# Single-residue swaps in a minibinder against a Toprim domain-containing protein

The target is a Toprim domain-containing protein, and the binder is a 65-residue minibinder. Every structure and every binding effect described here is the output of computation, not of measurement.

Target sequence: MTNQEVEEELIKLLKENNDKQVIVEGKRDKQALCSFGFKKILTLSKGIYETTEDLKEKEVLILTDFDSEGREIAKKFNSILQPLGYKVDKETRRKVDFMFNKLNIRKIEELRGVLNG

Starting design: MSFKERVRIFKRILIRMFHAFYDLKDAYRRRKGSGSSSSEIDEELDIMEAVLFANARILRRLESQ

Modelled complex:
């Protein structure tokens, strides 16, 4: 697939899932996802405890960065949320991860460049 | 205080216990090194994890009412 084709698939995937409650690391990540129509965005800026407490829906998508720190955060959330009865959408995260790898980007905030292209 | 409020308070406490427990477990294992074979503390951490999972099961049942 060309980079343009990957970008188009990524945009479609994100827009198809923008009704989901999503956790991101920071404000810039939140701003990037707002451009894709996400409405239920929680950041980790207030703390991981408060973010977990603020979850209002059972399904959650974790879009922390795809570097080692962001992957560790996602793994930890999955370990905590599943026993508490949340459904973590690991499949959508995996598909986004694949497309980020193809585009050679790792940070969620870089999605601003995807739409601006 | 209503029963629903008591369940919400319990949930908030349990969320914090899960986070604190895994932070502690990870820090402990990094201090000992990843190659530790066994210890009494590893067994006690497994027991604590099982207790947390049992509390989560109770919470889920109470929330479905």
């Amino acid at each position: 697939m060309t980079n343009q084709e990957v970008e188009e698939e990524l945009i479609k995937l994100l827009k198809e899932n923008n009704d989901k409650q999503v956790i991101v690391e920071g404000k810039r990540d939140k701003q990037a996802l707002c451009s894709f129509g996400f409405k239920k965005i929680l950041t980790l800026s207030k703390g991981i405890y408060e973010t977990t407490e603020d979850l209002k829906e059972k399904e959650v998508l974790i879009l922390t960065d795809f570097d080692s720190e962001g992957r560790e955060i996602a793994k930890k959330f999955n370990s905590i949320l599943q026993p508490l009865g949340y459904k973590v959408d690991k499949e959508t995260r995996r598909k986004v991860d694949f497309m980020f790898n193809k585009l050679n980007i790792r940070k969620i905030e870089e999605l601003r460049g995807v739409l601006n292209g | 205080m209503s029963f629903k409020e008591r369940v919400r308070i319990f949930k908030r406490i349990l969320i914090r216990m899960f986070h604190a427990f895994y932070d502690l477990k990870d820090a402990y294992r990094r201090r000992k090194g990843s190659g530790s074979s066994s210890s009494e503390i590893d067994e006690e951490l497994d027991i604590m994890e099982a207790v947390l999972f049992a509390n989560a099961r109770i919470l889920r049942r109470l929330e479905s009412q």

## K11I

The first candidate carries K11I, in helix 1 of the binder, and it is a much poorer predicted binder than the reference, here the starting design. K11 hydrogen-bonds to the target's Y86, although it also sits near K58, a target residue of the same charge. Isoleucine removes that like-charge contact, but its side chain cannot hydrogen-bond, which may be why the swap costs so much. The model does not place I11 reliably, so its new contacts are unknown. The reference is unchanged.

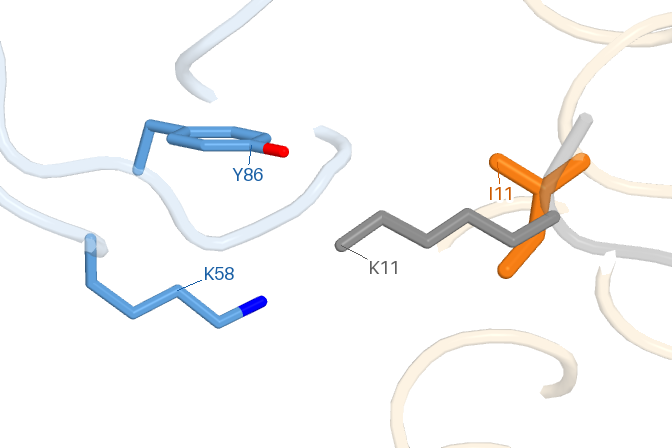
K11I in close-up, with the old side chain in gray, the new one in orange and the target's K58 and Y86 in blue. In every panel, a dashed line is a polar contact in that particular model; some don't hold up in repeat predictions, and the text doesn't count them.

## L14G

L14G, three residues further along helix 1, makes the modelled interface deteriorate badly. In the reference, L14 rests against the target's L84, one greasy side chain on another. Glycine has no side chain to offer L84, and the likely cost is the loss of that hydrophobic contact. Where G14 ends up is too uncertain to describe. The starting design remains the reference.

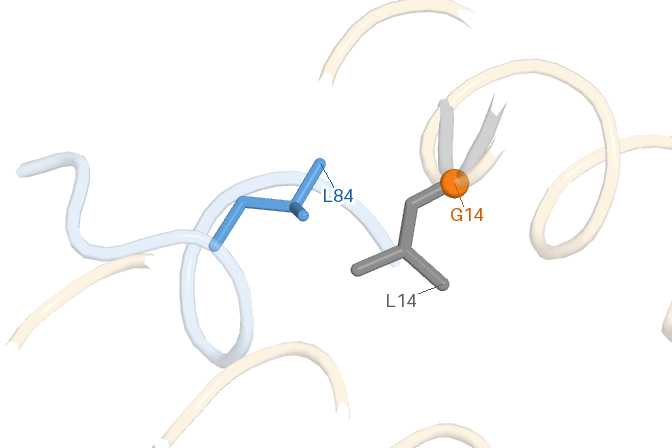
L14G in close-up, with the target's L84.

## F18R

With F18R, one helical turn beyond L14, predicted affinity decreases sharply. F18 lies against the target's I80, P83 and L84, a nonpolar group that suits an aromatic ring. Arginine brings a positive charge to the same place, and burying charge against such neighbors is probably unfavorable. The model gives no dependable position for R18, so this reading rests on the contacts of F18 alone. The reference stays as it was.

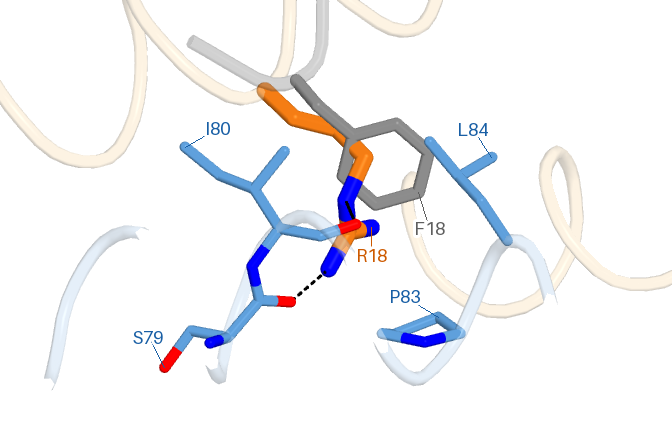
F18R in close-up, with the target's S79, I80, P83 and L84.

## A56K

A56K moves to helix 2 of the binder, and the candidate is a far poorer predicted binder. A56 is a small residue that touches the target's P83. Lysine is much longer and carries a charge, so it may not fit where alanine does. The new side chain cannot be located with confidence, which leaves a clash possible but unproven. The starting design is still the reference.

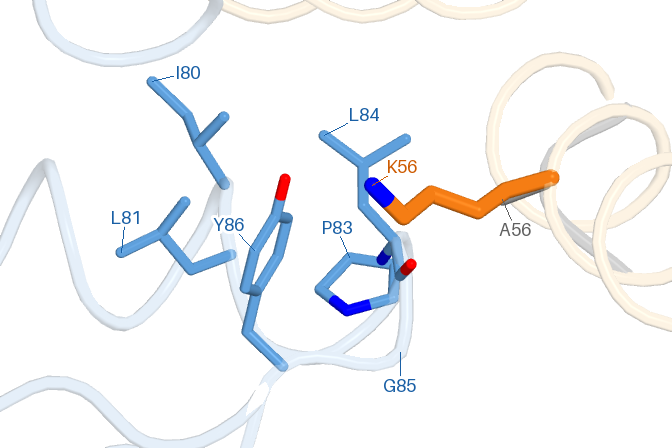
A56K in close-up, the variant laid onto the earlier design's pose, with the target's I80, L81, P83, L84, G85 and Y86.

## R60H

R60H, one turn after A56 in helix 2, gives a candidate whose modelled interface deteriorates plainly, though less than in the trials so far. The side chain of R60 hydrogen-bonds to the backbone of the target's P83 and lies along P83, L84 and G85. Histidine is shorter, and perhaps cannot span the same stretch. Its actual contacts remain unclear, because the model is unsure of H60. The reference does not change.

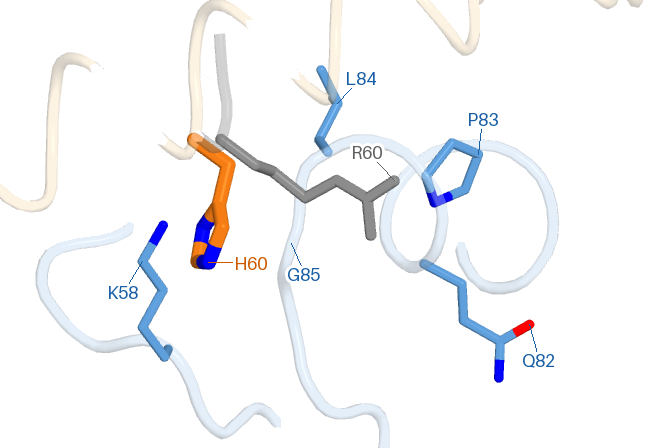
R60H in close-up, with the target's K58, Q82, P83, L84 and G85.

## A20G

A20G, in helix 1, leaves predicted affinity about the same. A20 only grazes the target's Y49, and G20 has no lasting contact with the target at all. The swap removes a single methyl group from a place that contributes little, which is a likely reason for the small effect. With no gain to carry forward, the starting design continues as the reference.

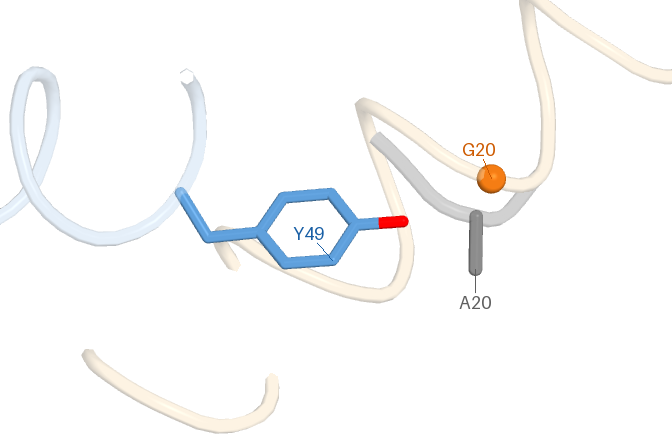
A20G in close-up, with the target's Y49.

## F18M

F18M returns to position 18, and this candidate is a better predicted binder, by a plain margin. M18 touches the same three target residues as F18 did: I80, P83 and L84. Both side chains are hydrophobic, but methionine is unbranched and more flexible, so it may settle more easily against this surface. The list of contacts alone does not show why it does better. Elsewhere, the binder's D26 now lies near the target's E72, a pairing of like charges that would not be expected to help. F18M is carried forward, and the design containing it becomes the reference.

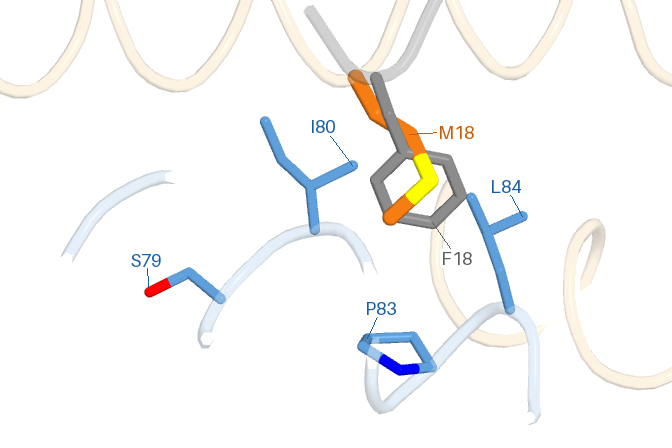
F18M in close-up, with the target's S79, I80, P83 and L84.

## R60K

R60K, tested on the new reference, makes a plainly poorer predicted binder. R60 hydrogen-bonds to the backbone of the target's P83 and lies against L84 and G85. K60 keeps only the contact with G85. Since lysine preserves the positive charge, charge alone does not seem to be what this position needs; arginine's larger end group may matter more. The reference still has arginine here.

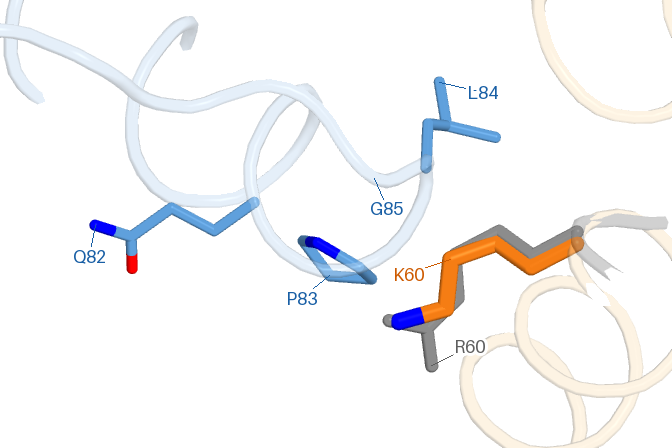
R60K in close-up, with the target's Q82, P83, L84 and G85.

## E43R

E43R lies near the start of helix 2, and with it the modelled interface improves plainly. The contacts do not explain this. Neither E43 nor R43 has a steady contact with the target, and the one recorded change elsewhere is a loss: R60 no longer hydrogen-bonds to the backbone of P83. The swap reverses a charge, so it could act over a distance or through the binder itself, but nothing here decides between these. E43R is carried forward, joining F18M in the reference.

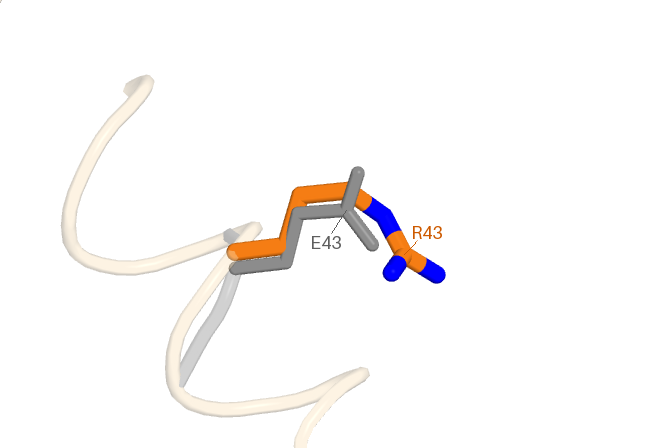
E43R in close-up, where no target residue is close enough to be drawn.

## R60K, revisited

R60K is tried again now that R43 is present, and predicted affinity once more decreases plainly. This time the listed contacts are identical: R60 lies against the target's L84 and G85, and so does K60. The penalty therefore cannot be put down to a lost hydrogen bond, since the reference no longer has one here. Arginine's broader, flatter end group may simply cover the surface better than lysine's. The reference is kept.

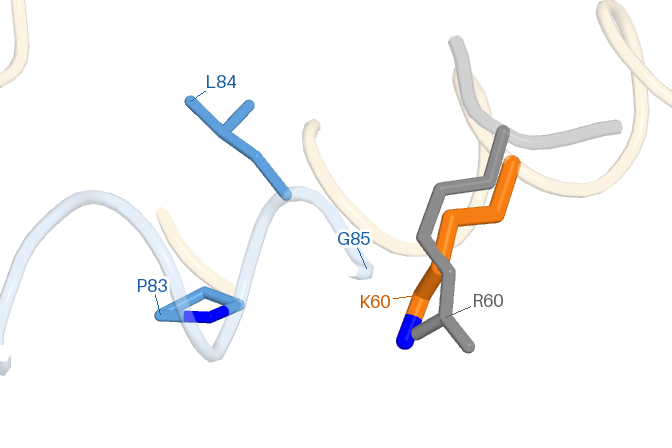
R60K in close-up on the later reference, with the target's P83, L84 and G85.

## R60N

R60N, at the same position, is a far poorer predicted binder. N60 does make a hydrogen bond to the backbone of the target's P83, which R60 lacks in this reference, and it still touches L84. What it loses is the contact with G85. Asparagine is much shorter and uncharged, and the hydrogen bond apparently does not make up for that. R60 stays in the reference.

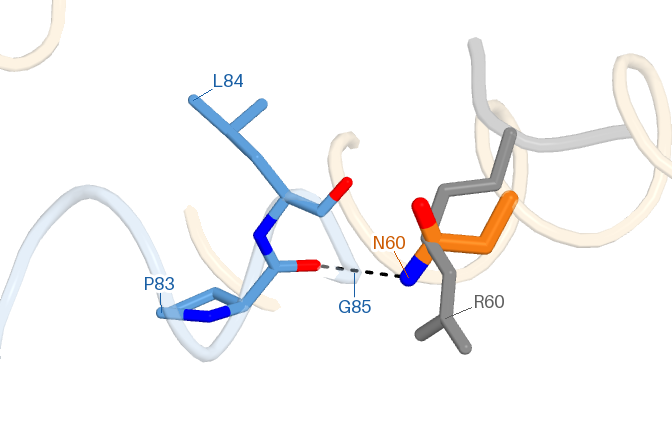
R60N in close-up, with the target's P83, L84 and G85.

## Y22N

For Y22N, one turn after M18 in helix 1, the modelled interface deteriorates badly. Y22 covers the target's S79 and I80. N22 hydrogen-bonds to S79 but no longer covers I80. A small polar side chain replaces a large aromatic one, and the lost hydrophobic cover probably outweighs the new polar contact. The reference is not altered.

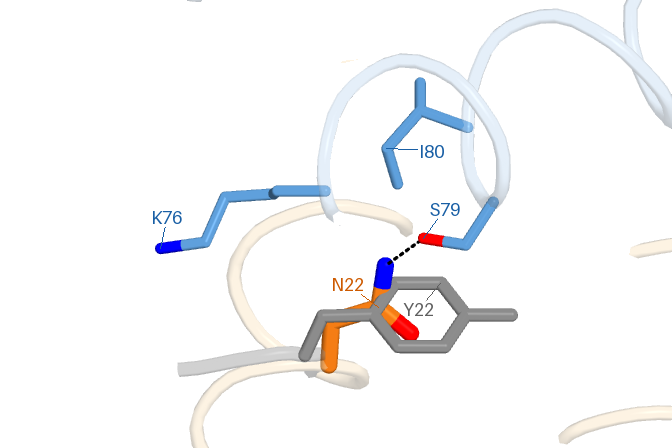
Y22N in close-up, with the target's K76, S79 and I80.

## M18A

M18A shortens the side chain introduced earlier, and predicted affinity decreases sharply. M18 reaches the target's I80, P83 and L84. Alanine is also nonpolar, but it is probably too small to fill the same space. The position of A18 in the model is not trustworthy, so which of the three contacts survive cannot be said. Methionine remains in the reference.

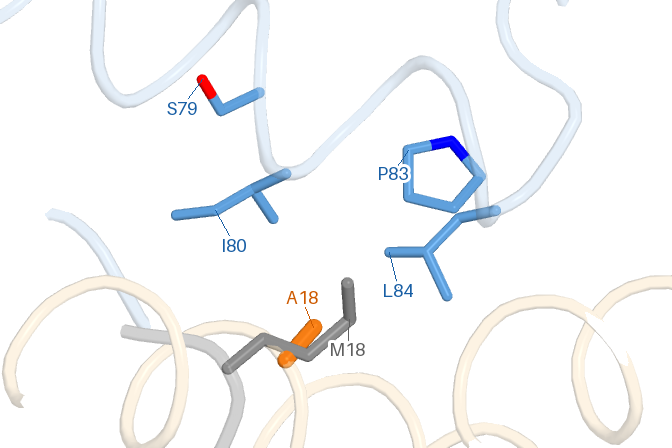
M18A in close-up, with the target's S79, I80, P83 and L84.

## A56G

A56G yields a much poorer predicted binder, although it removes only a methyl group. A56 touches the target's P83 and L84, whereas G56 has no more than a glancing contact with P83. The effects spread: M18 loses L84 and Y22 loses I80, while I15 gains L84. Without alanine's methyl group, the two helices may sit less well on the target. The reference keeps A56.

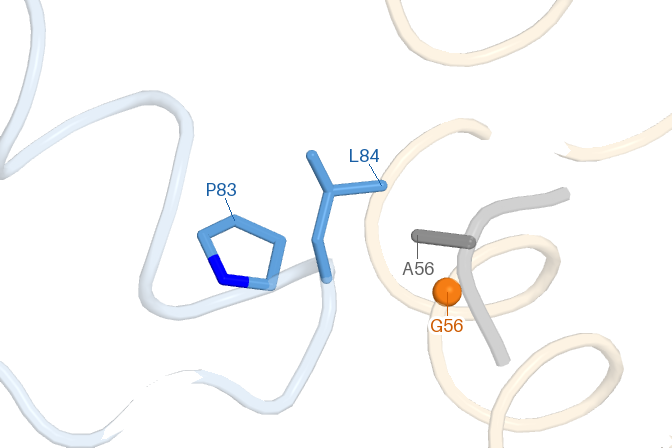
A56G in close-up, with the target's P83 and L84.

## R16W

R16W, in helix 1, makes the modelled interface deteriorate severely. R16 lies against the target's Y49 and forms a salt bridge with E53. W16 has no steady contact with the target. Tryptophan is large but uncharged, so it cannot replace the ionic pairing with E53, a likely part of the loss. The reference goes on unchanged.

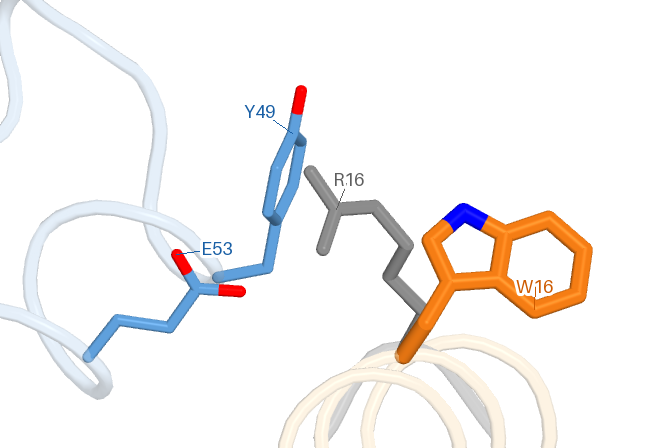
R16W in close-up, with the target's Y49 and E53.

## R12L

R12L, one turn before R16, produces a plainly poorer predicted binder. R12 both touches the target's E53 and forms a salt bridge with it. L12 still touches E53, but without the salt bridge. A nonpolar side chain beside an acidic one is a weak match, which probably accounts for the drop. Arginine is retained in the reference.

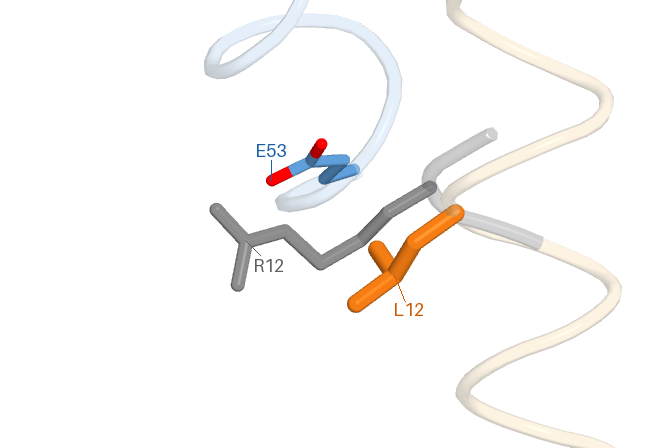
R12L in close-up, with the target's E53.

## M18F

M18F restores the original phenylalanine, now alongside R43, and predicted affinity decreases plainly. As in the earlier comparison, M18 and F18 touch the same target residues: I80, P83 and L84. Methionine's advantage thus holds with either residue at position 43. Its flexibility remains a possible reason, but the contacts do not confirm it. M18 stays in the reference.

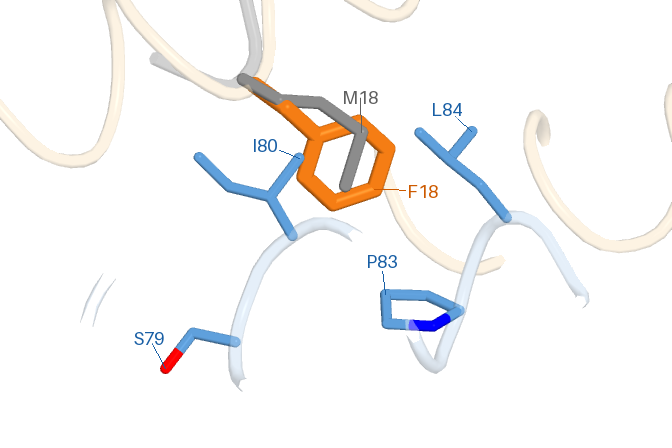
M18F in close-up, with the target's S79, I80, P83 and L84.

## H19W

With H19W, next to M18 in helix 1, the modelled interface improves by a large margin. H19 touches the target's I48, Y49 and I80 and hydrogen-bonds to T52. W19 keeps all of these and also reaches K76 and F77. Its larger aromatic surface probably explains much of the gain. The binder's D26 also forms a salt bridge with K76, which may contribute. H19W is carried forward.

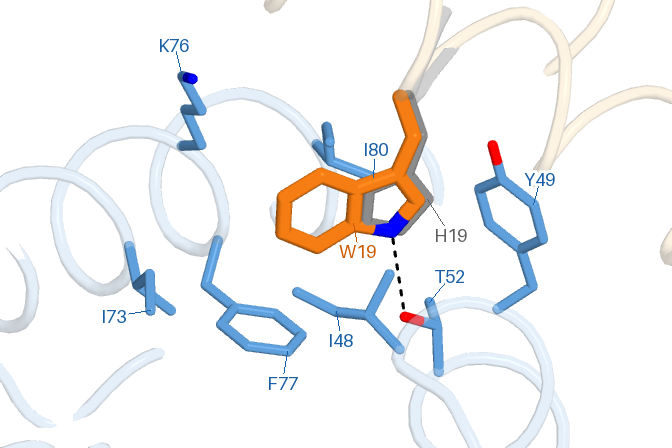
H19W in close-up, with the target's I48, Y49, T52, I73, K76, F77 and I80.

## The final design

The best design overall is the one that carries F18M, E43R and H19W. It is a far better predicted binder than the starting design, and its interface is modelled with confidence.

Final design: MSFKERVRIFKRILIRMMWAFYDLKDAYRRRKGSGSSSSEIDRELDIMEAVLFANARILRRLESQ

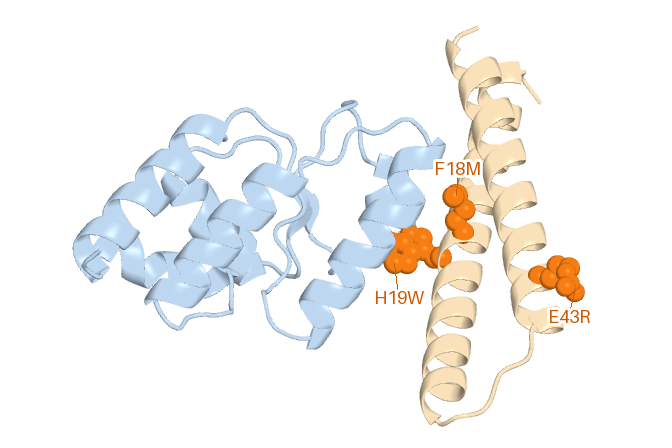
The whole final complex, with the target in pale blue, the binder in pale orange and the side chains that differ from the start as orange spheres.

## What this target wants from a binder

The predictions favor a helix 1 that sets hydrophobic side chains against the target's I80, P83 and L84. Position 18 is central to this: methionine does best, phenylalanine is second, and alanine and arginine both fail badly. Position 19 favors a broad aromatic residue, with tryptophan covering I48, Y49, K76, F77 and I80 while keeping the hydrogen bond to T52. Position 22 also appears to need its aromatic ring, since asparagine is much worse despite a new hydrogen bond.

Near the target's acidic E50 and E53, positions 12 and 16 favor arginine over the nonpolar or aromatic replacements tried. K11 and L14 are also best left alone, though each was tested only once, and only in the starting design.

In helix 2, position 56 favors alanine: glycine gives too little and lysine seems to bring too much. Position 60 favors arginine over histidine, lysine and asparagine, so neither positive charge nor a hydrogen bond to P83 is enough by itself. Arginine at position 43 is favored over glutamate for reasons the contacts do not show, and position 20 tolerates glycine.

What to avoid, then, is charge at position 18, shortened side chains where the binder covers I80, P83 and L84, and the loss of basic residues facing E50 and E53.